Engineer: The target is a GFA family protein from an unclassified Mesorhizobium: MAHEPIDTLGKATRHNLLVKAECSCGNVRYHRSADLMMVFGGGADPLKLKFDCSRCKPTVKITLLEVHPEHLPKRLMIHKPMKIDGKIHWTTERFRG

The starting nanobody, numbered sequentially, is: QVKLEESGGGSVQTGGSLRLTCAASGRISSDYLLGWFRQAPGKEREFVSGIYLSSGSTGYADSVKGRFTISRDNAKNTVDLQMNSLKPEDTAIYYCAALRAVKKGTIYFDDNYWGQGTQVTVSS

The predicted pose of the binder on its target:
Amino acid sequence: MAHEPIDTLGKATRHNLLVKAECSCGNVRYHRSADLMMVFGGGADPLKLKFDCSRCKPTVKITLLEVHPEHLPKRLMIHKPMKIDGKIHWTTERFRG
Amino acid sequence: QVKLEESGGGSVQTGGSLRLTCAASGRISSDYLLGWFRQAPGKEREFVSGIYLSSGSTGYADSVKGRFTISRDNAKNTVDLQMNSLKPEDTAIYYCAALRAVKKGTIYFDDNYWGQGTQVTVSS
Repeated sequence: MAHEPIDTLGKATRHNLLVKAECSCGNVRYHRSADLMMVFGGGADPLKLKFDCSRCKPTVKITLLEVHPEHLPKRLMIHKPMKIDGKIHWTTERFRG
Repeated sequence: QVKLEESGGGSVQTGGSLRLTCAASGRISSDYLLGWFRQAPGKEREFVSGIYLSSGSTGYADSVKGRFTISRDNAKNTVDLQMNSLKPEDTAIYYCAALRAVKKGTIYFDDNYWGQGTQVTVSS
């Protein structure tokens, strides 16, 4: 169980994992796996998600994190999808668990 | 780089009208939606209306459809929200925002831009 490979957003969601993406330019984004699954589908590999940055040609490091208060930043902001006119936009909100 | 500045807020009685203006200083890529959000005390910020800069397509929250109209003036680099038939539940701080439009299959690190907000109060 602890060694199940987390190679889909469906699996990541079942484990309540956050997806942390770090751009080579220093930008960091956190996403709930469930939010990403809603956008990309449960079969998508969280480690192969594509990120882009207008400031640089990013190399992106993706990390899957357990929701554990002692191991997460205290004032963590997540990026949550919002549907506007049939299109998905990502906005920030305070992570509350 | 991009600064958004709201104006036109104020107090009005139920059934009245207000027009909000958002002026952008700096260039906003056509990959953005430019629009309005609002936040009432104790509530989460919610989408009100927006225009996609690439297509000119508009969107509205269900709660404001038929009452609010968004329009864009490219020459002045502004977006206006005409608010008619105002109700007490429209009372909120209204924020102008520029949000990156998301391509399917890609997540962007680019910044979103927010104005400082303008108060709208609708009295009974």

Analyst: Every structure, and every gain, loss or tie in binding, is computed rather than measured.

Engineer: How does Ile107→Phe/Phe109→Gly in the binder's CDR3 affect recognition of the target?

Analyst: Predicted recognition suffers, and no reliable pose emerges. Binder Ile107 packed against target His31, Phe40 and Phe51, while Phe109 lay among target Ala21, Cys23, Phe51, Val60 and their neighbours. Glycine probably leaves that pocket empty, though either edit could be responsible.

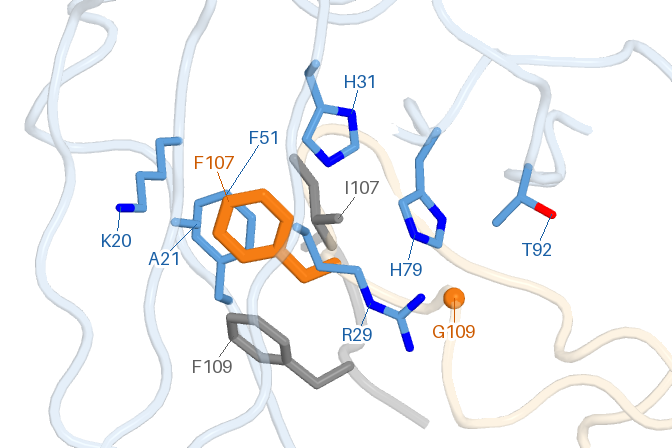
Ile107→Phe/Phe109→Gly laid onto the earlier pose near target Ala21, His31 and Phe51, with old side chains gray, new ones orange and target residues blue. These views use one predicted model apiece and draw its polar contacts as dashes; some don't hold up in repeat predictions, and the text doesn't count them.

Engineer: Does Leu33→Ser/Phe109→Leu/Asp111→Leu strengthen, weaken or preserve binding?

Analyst: Weakens it, by this estimate, leaving the placement uncertain. In CDR1, binder Leu33 rested on target Ile84 and His89; Asp111 only grazed target Arg29. Shrinking both Leu33 and Phe109 may cost hydrophobic packing.

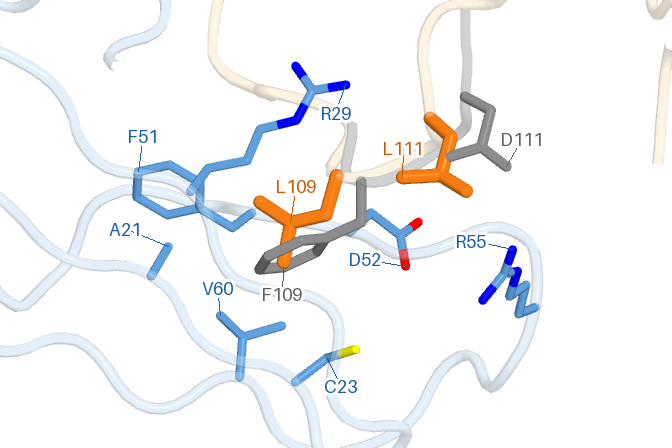
Phe109→Leu/Asp111→Leu near target Cys23, Arg29 and Phe51.

Engineer: How would affinity compare with Leu33→Ile/Thr58→Ile/Arg100→Tyr?

Analyst: Predicted affinity is lower, with no dependable pose. Besides Leu33's packing, binder Thr58 in CDR2 brushed target Asp85, and Arg100 bonded through its backbone to target His89. These contacts don't single out a cause.

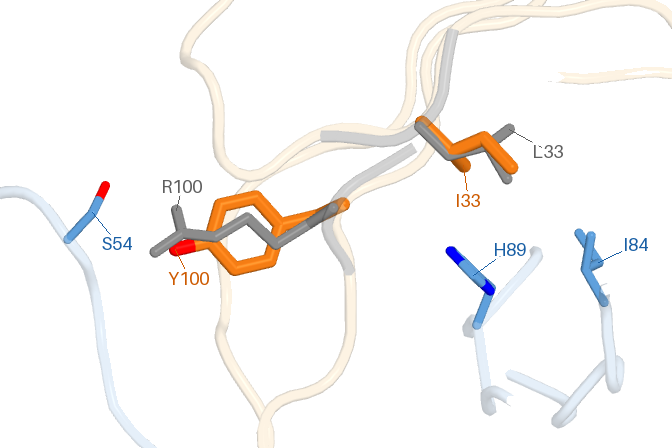
Leu33→Ile/Arg100→Tyr near target Ile84 and His89.

Engineer: Would you class Ile107→Leu as affinity-enhancing, affinity-reducing or neutral?

Analyst: Strongly enhancing in the prediction, so it becomes the working design. Leucine keeps the packing on target His31, Phe40 and Phe51 and adds Leu36, Leu49 and Trp90, though a backbone bond to target Lys50 goes. Binder Gly105, Thr106 and Tyr108 gain hydrogen bonds to target Trp90. Branching further from the backbone seems to fill this hydrophobic patch better in the present loop.

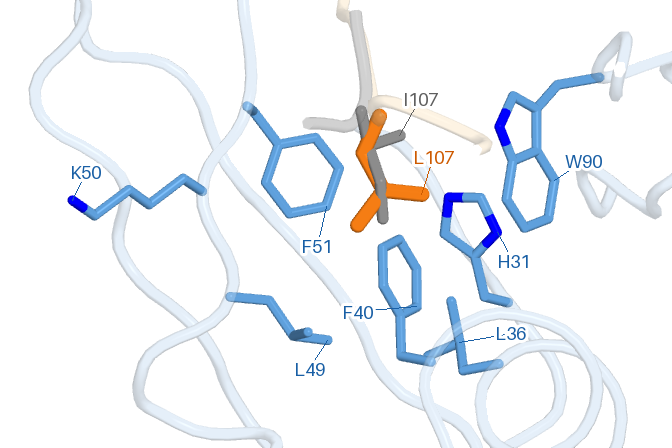
Ile107→Leu among target Leu36, Phe40, Leu49 and Trp90.

Engineer: What does Ala101→Lys/Val102→Leu/Leu107→Ile do to recognition?

Analyst: Predicted recognition suffers badly, and the pose is unresolved. Binder Ala101 lightly touched target His89, and Val102 target Ile88 and Trp90. Enlarging both while undoing the leucine may unsettle this loop.

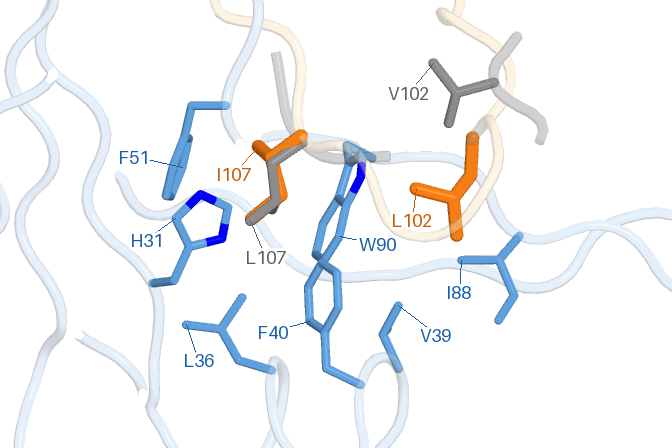
Val102→Leu/Leu107→Ile near target Phe40, Ile88 and Trp90.

Engineer: What is your best estimate for Asp110→Tyr?

Analyst: Binding weakens greatly, by this estimate. Binder Asp110 hydrogen-bonded to the side chain and backbone of target Ser54. Tyrosine packs on target Cys53 and Ser54 without those bonds, and binder Gly105 and Tyr108 lose theirs to target Trp90. Here the packing and new backbone bonds elsewhere apparently don't compensate.

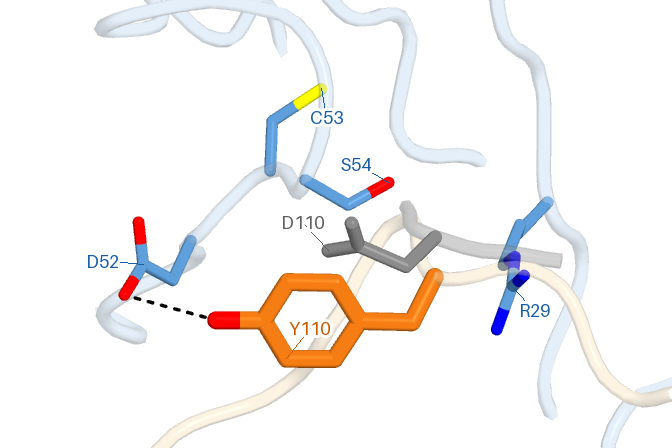
Asp110→Tyr beside target Arg29, Cys53 and Ser54.

Engineer: Imagine changing only Leu33→Met. How does affinity compare?

Analyst: Modelled affinity is lower. Both side chains pack on target His89, so the local contact explains little. Further away, binder Gly105 and Thr106 lose their bonds to target Trp90, which might matter more.

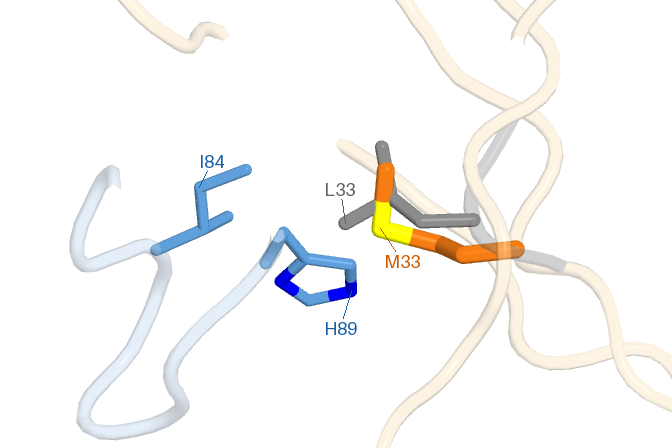
Leu33→Met near target Ile84 and His89.

Engineer: How would you classify Leu107→Ile/Asp110→Tyr?

Analyst: Strongly affinity-reducing, as computed. Isoleucine keeps most of the packing but loses target Leu49, tyrosine again gives up the bonds to target Ser54, and binder Gly105, Thr106 and Tyr108 all release target Trp90. Reverting position 107 doesn't rescue the tyrosine.

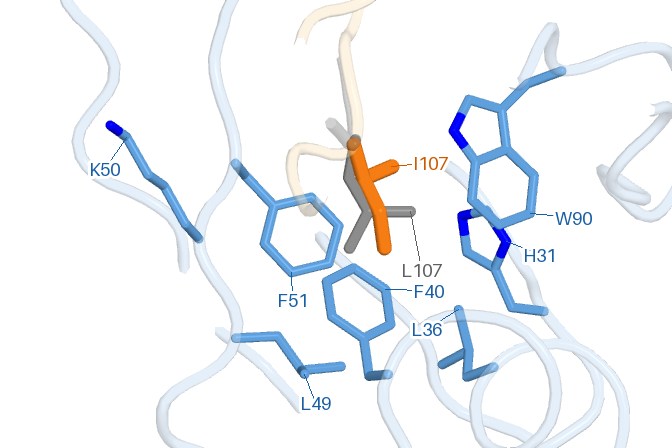
Leu107→Ile among target Leu36, Phe40 and Leu49.

Engineer: How well is the target recognised after Ser57→Tyr/Leu107→Ile?

Analyst: Far less well, the prediction says, with no trustworthy pose. Binder Ser57 in CDR2 has no steady contact in the working design. A bulky ring might crowd that edge, but its effect can't be separated from losing leucine's packing.

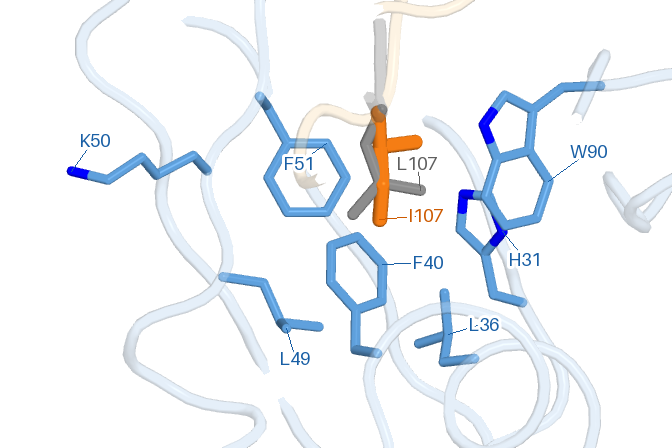
Leu107→Ile near target His31, Phe40 and Phe51.

Engineer: Does Thr106→Ser strengthen, weaken or preserve binding?

Analyst: Weakens it, by this estimate. Serine keeps the backbone bond to target Trp90 but loses threonine's packing on target Asp52, and binder Gly105 lets go of Trp90. Threonine's methyl group probably helps seat the loop.

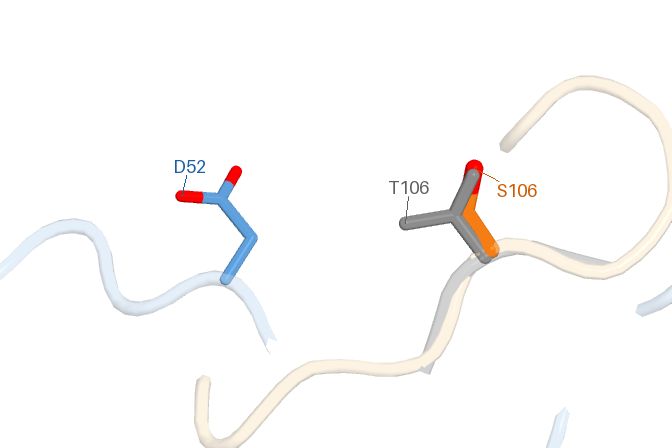
Thr106→Ser beside target Asp52.

Engineer: How would a version with Leu107→Tyr/Phe109→Ile/Asn112→Ser compare?

Analyst: Expected affinity is much lower, and no clear pose forms. Both hydrophobic anchors change shape, and binder Asn112 had hydrogen-bonded to the backbone of target Trp90, which shorter serine might not reach. Any of these could matter.

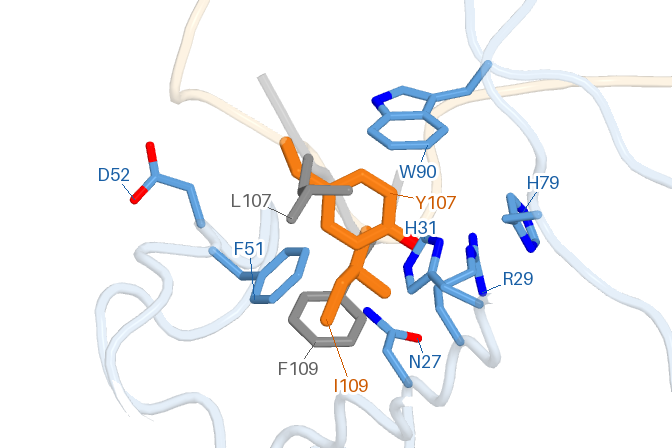
Leu107→Tyr/Phe109→Ile near target Arg29, Phe51 and Trp90.

Engineer: Is Ala101→Lys/Leu107→Ile enhancing, reducing or neutral?

Analyst: Enhancing, as modelled, and this is now the working design. Where alanine hardly touched, lysine packs on target Lys87 and His89, presumably using its long hydrocarbon stem. Isoleucine packs less widely but regains the backbone bond to target Lys50. The bonds from binder Gly105, Thr106 and Tyr108 to target Trp90 go, while binder Leu99 and Val102 gain backbone bonds to target His89 and Ile88. The grip seems to shift along that strand.

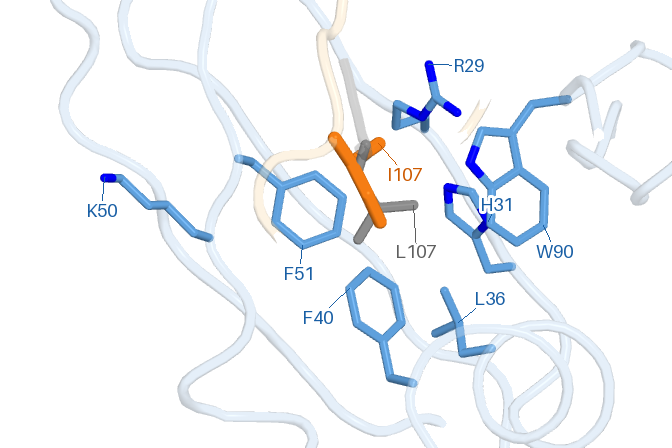
Leu107→Ile beside target Phe40, Lys50, Phe51 and Trp90.

Engineer: What happens to recognition with Thr58→Gln/Thr106→Ser?

Analyst: Predicted recognition drops sharply, without a settled pose. Binder Thr58 only skimmed target Asp85, whereas Thr106 packed on target Lys50 and Asp52. Serine was unfavourable alone earlier, so it plausibly contributes.

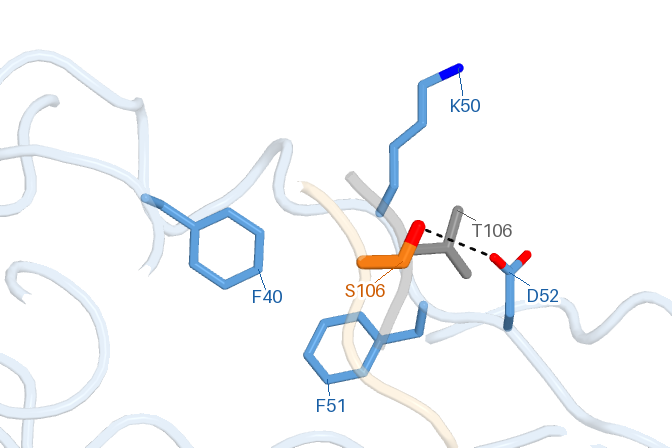
Thr106→Ser near target Lys50 and Asp52.

Engineer: What is your estimate for Asp110→Tyr on this working design?

Analyst: Binding weakens greatly, by this estimate. Tyrosine abandons target Ser54 for packing and a hydrogen bond at target Trp90. Binder Asp111 loses its salt bridge to target Arg29, and binder Leu99 its bond to target His89. That trade appears costly.

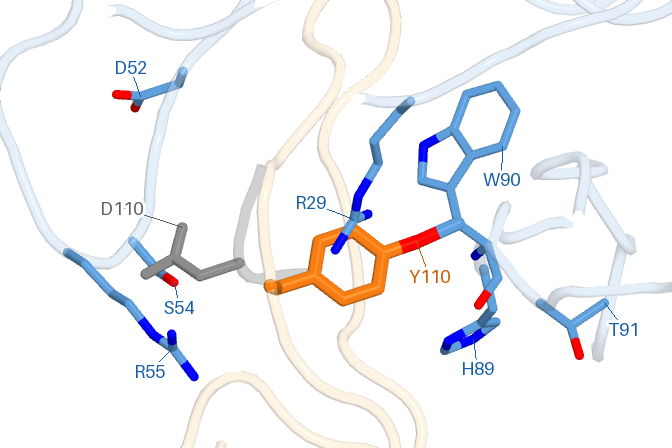
Asp110→Tyr near target Arg29, Ser54 and Trp90.

Engineer: How would affinity change with Ser57→Arg/Leu99→Ile/Tyr108→Arg?

Analyst: Predicted affinity is far lower, with the pose undetermined. Binder Ser57 hydrogen-bonded to target Asp85, Leu99 packed on target His89, and Tyr108 on target Asp52 and Cys53. Arginines might have paired with those aspartates, but charge matching doesn't guarantee fit.

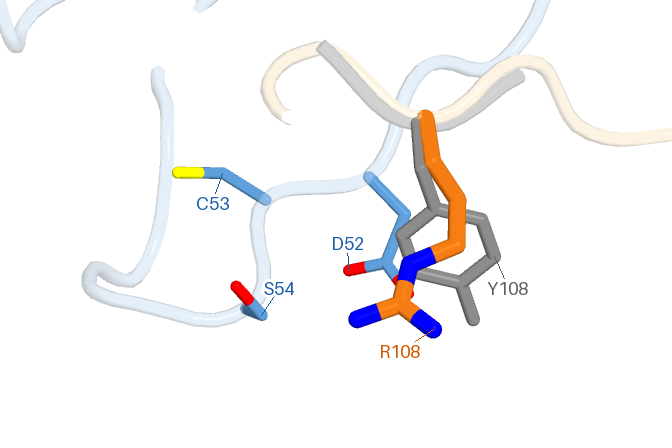
Tyr108→Arg near target Asp52, Cys53 and Ser54.

Engineer: How would you classify Leu53→Val/Val102→Leu/Asp110→Tyr?

Analyst: Affinity-enhancing in the prediction, so all three carry forward. Binder position 53, in CDR2, makes no steady contact before or after. Leu102 keeps target Ile88 and reaches Phe40, giving up Val39, His89 and Trp90. Tyr110 leaves target Ser54, hydrogen-bonds to target Asn27 and packs on Asn27, Cys53 and Arg55. Since tyrosine alone fared badly, the accompanying edits probably let it settle differently.

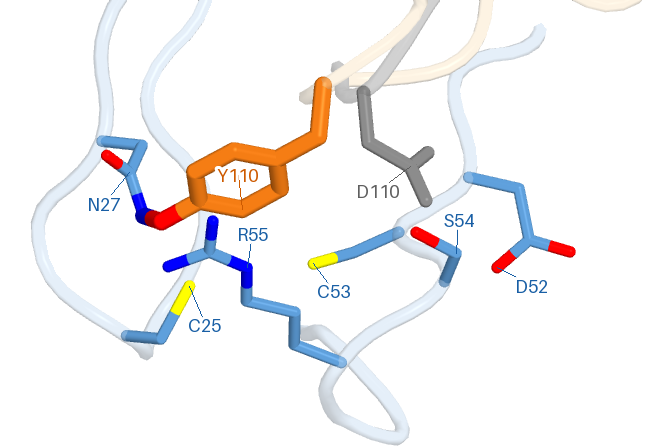
Asp110→Tyr among target Asn27, Cys53 and Arg55.

Engineer: How does Tyr52→Trp/Tyr110→Gln/Asn112→Arg affect recognition?

Analyst: Predicted recognition suffers heavily, and no convincing pose remains. In CDR2, binder Tyr52 hydrogen-bonded to target Ile84's backbone and to His89, and tryptophan lacks its hydroxyl. Binder Tyr110's ring packing and Asn112's bond to target Trp90 are also at stake, so blame can't be assigned.

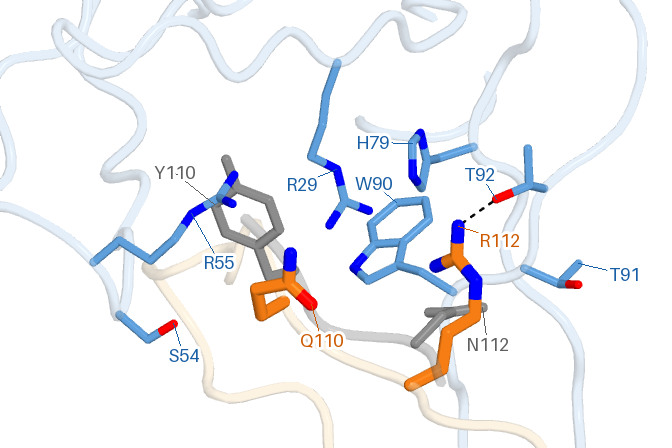
Tyr110→Gln/Asn112→Arg near target Arg55 and Trp90.

Engineer: Which design is best overall?

Analyst: The one carrying Leu53→Val/Ala101→Lys/Val102→Leu/Asp110→Tyr, with Ile107 restored. It is predicted to bind far better than the start, with moderate confidence in its interface: QVKLEESGGGSVQTGGSLRLTCAASGRISSDYLLGWFRQAPGKEREFVSGIYVSSGSTGYADSVKGRFTISRDNAKNTVDLQMNSLKPEDTAIYYCAALRKLKKGTIYFYDNYWGQGTQVTVSS

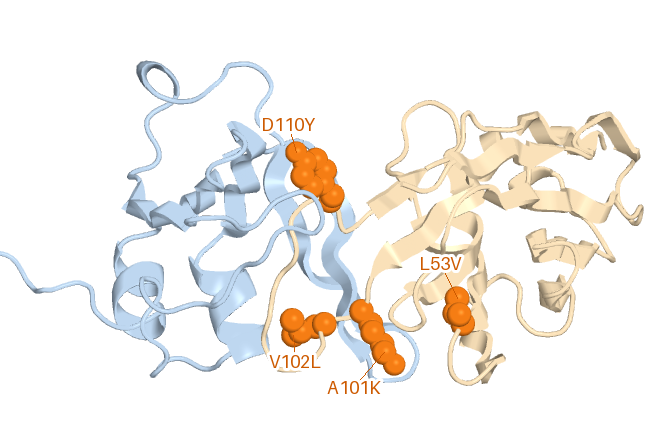
The final complex, with the target pale blue, the binder pale orange and side chains differing from the start as orange spheres.

Engineer: What does this target want from a binder?

Analyst: The predictions favor a CDR3 with hydrophobic anchors: Phe109 in the pocket around target Ala21, Cys23, Phe51 and Val60, and leucine or isoleucine at 107 against target Phe40, Phe51 and Trp90, both backbone-bonded to target Asp52. Along target Ile84 to Trp90, they favor binder Leu33 for packing, Tyr52, Ser57 and Asn112 for hydrogen bonds, and long side chains at 101 and 102 in the right combination. Binder Asp111 supplies a salt bridge to target Arg29.

They argue against methionine at binder position 33, serine at 106, and tyrosine at 110 on its own. Smaller residues at 109 and aromatics at 107 also look unfavourable, though they appear only alongside other edits. Above all, they favor judging CDR3 edits together, because a side chain that hurts in one loop can belong to a better design in another.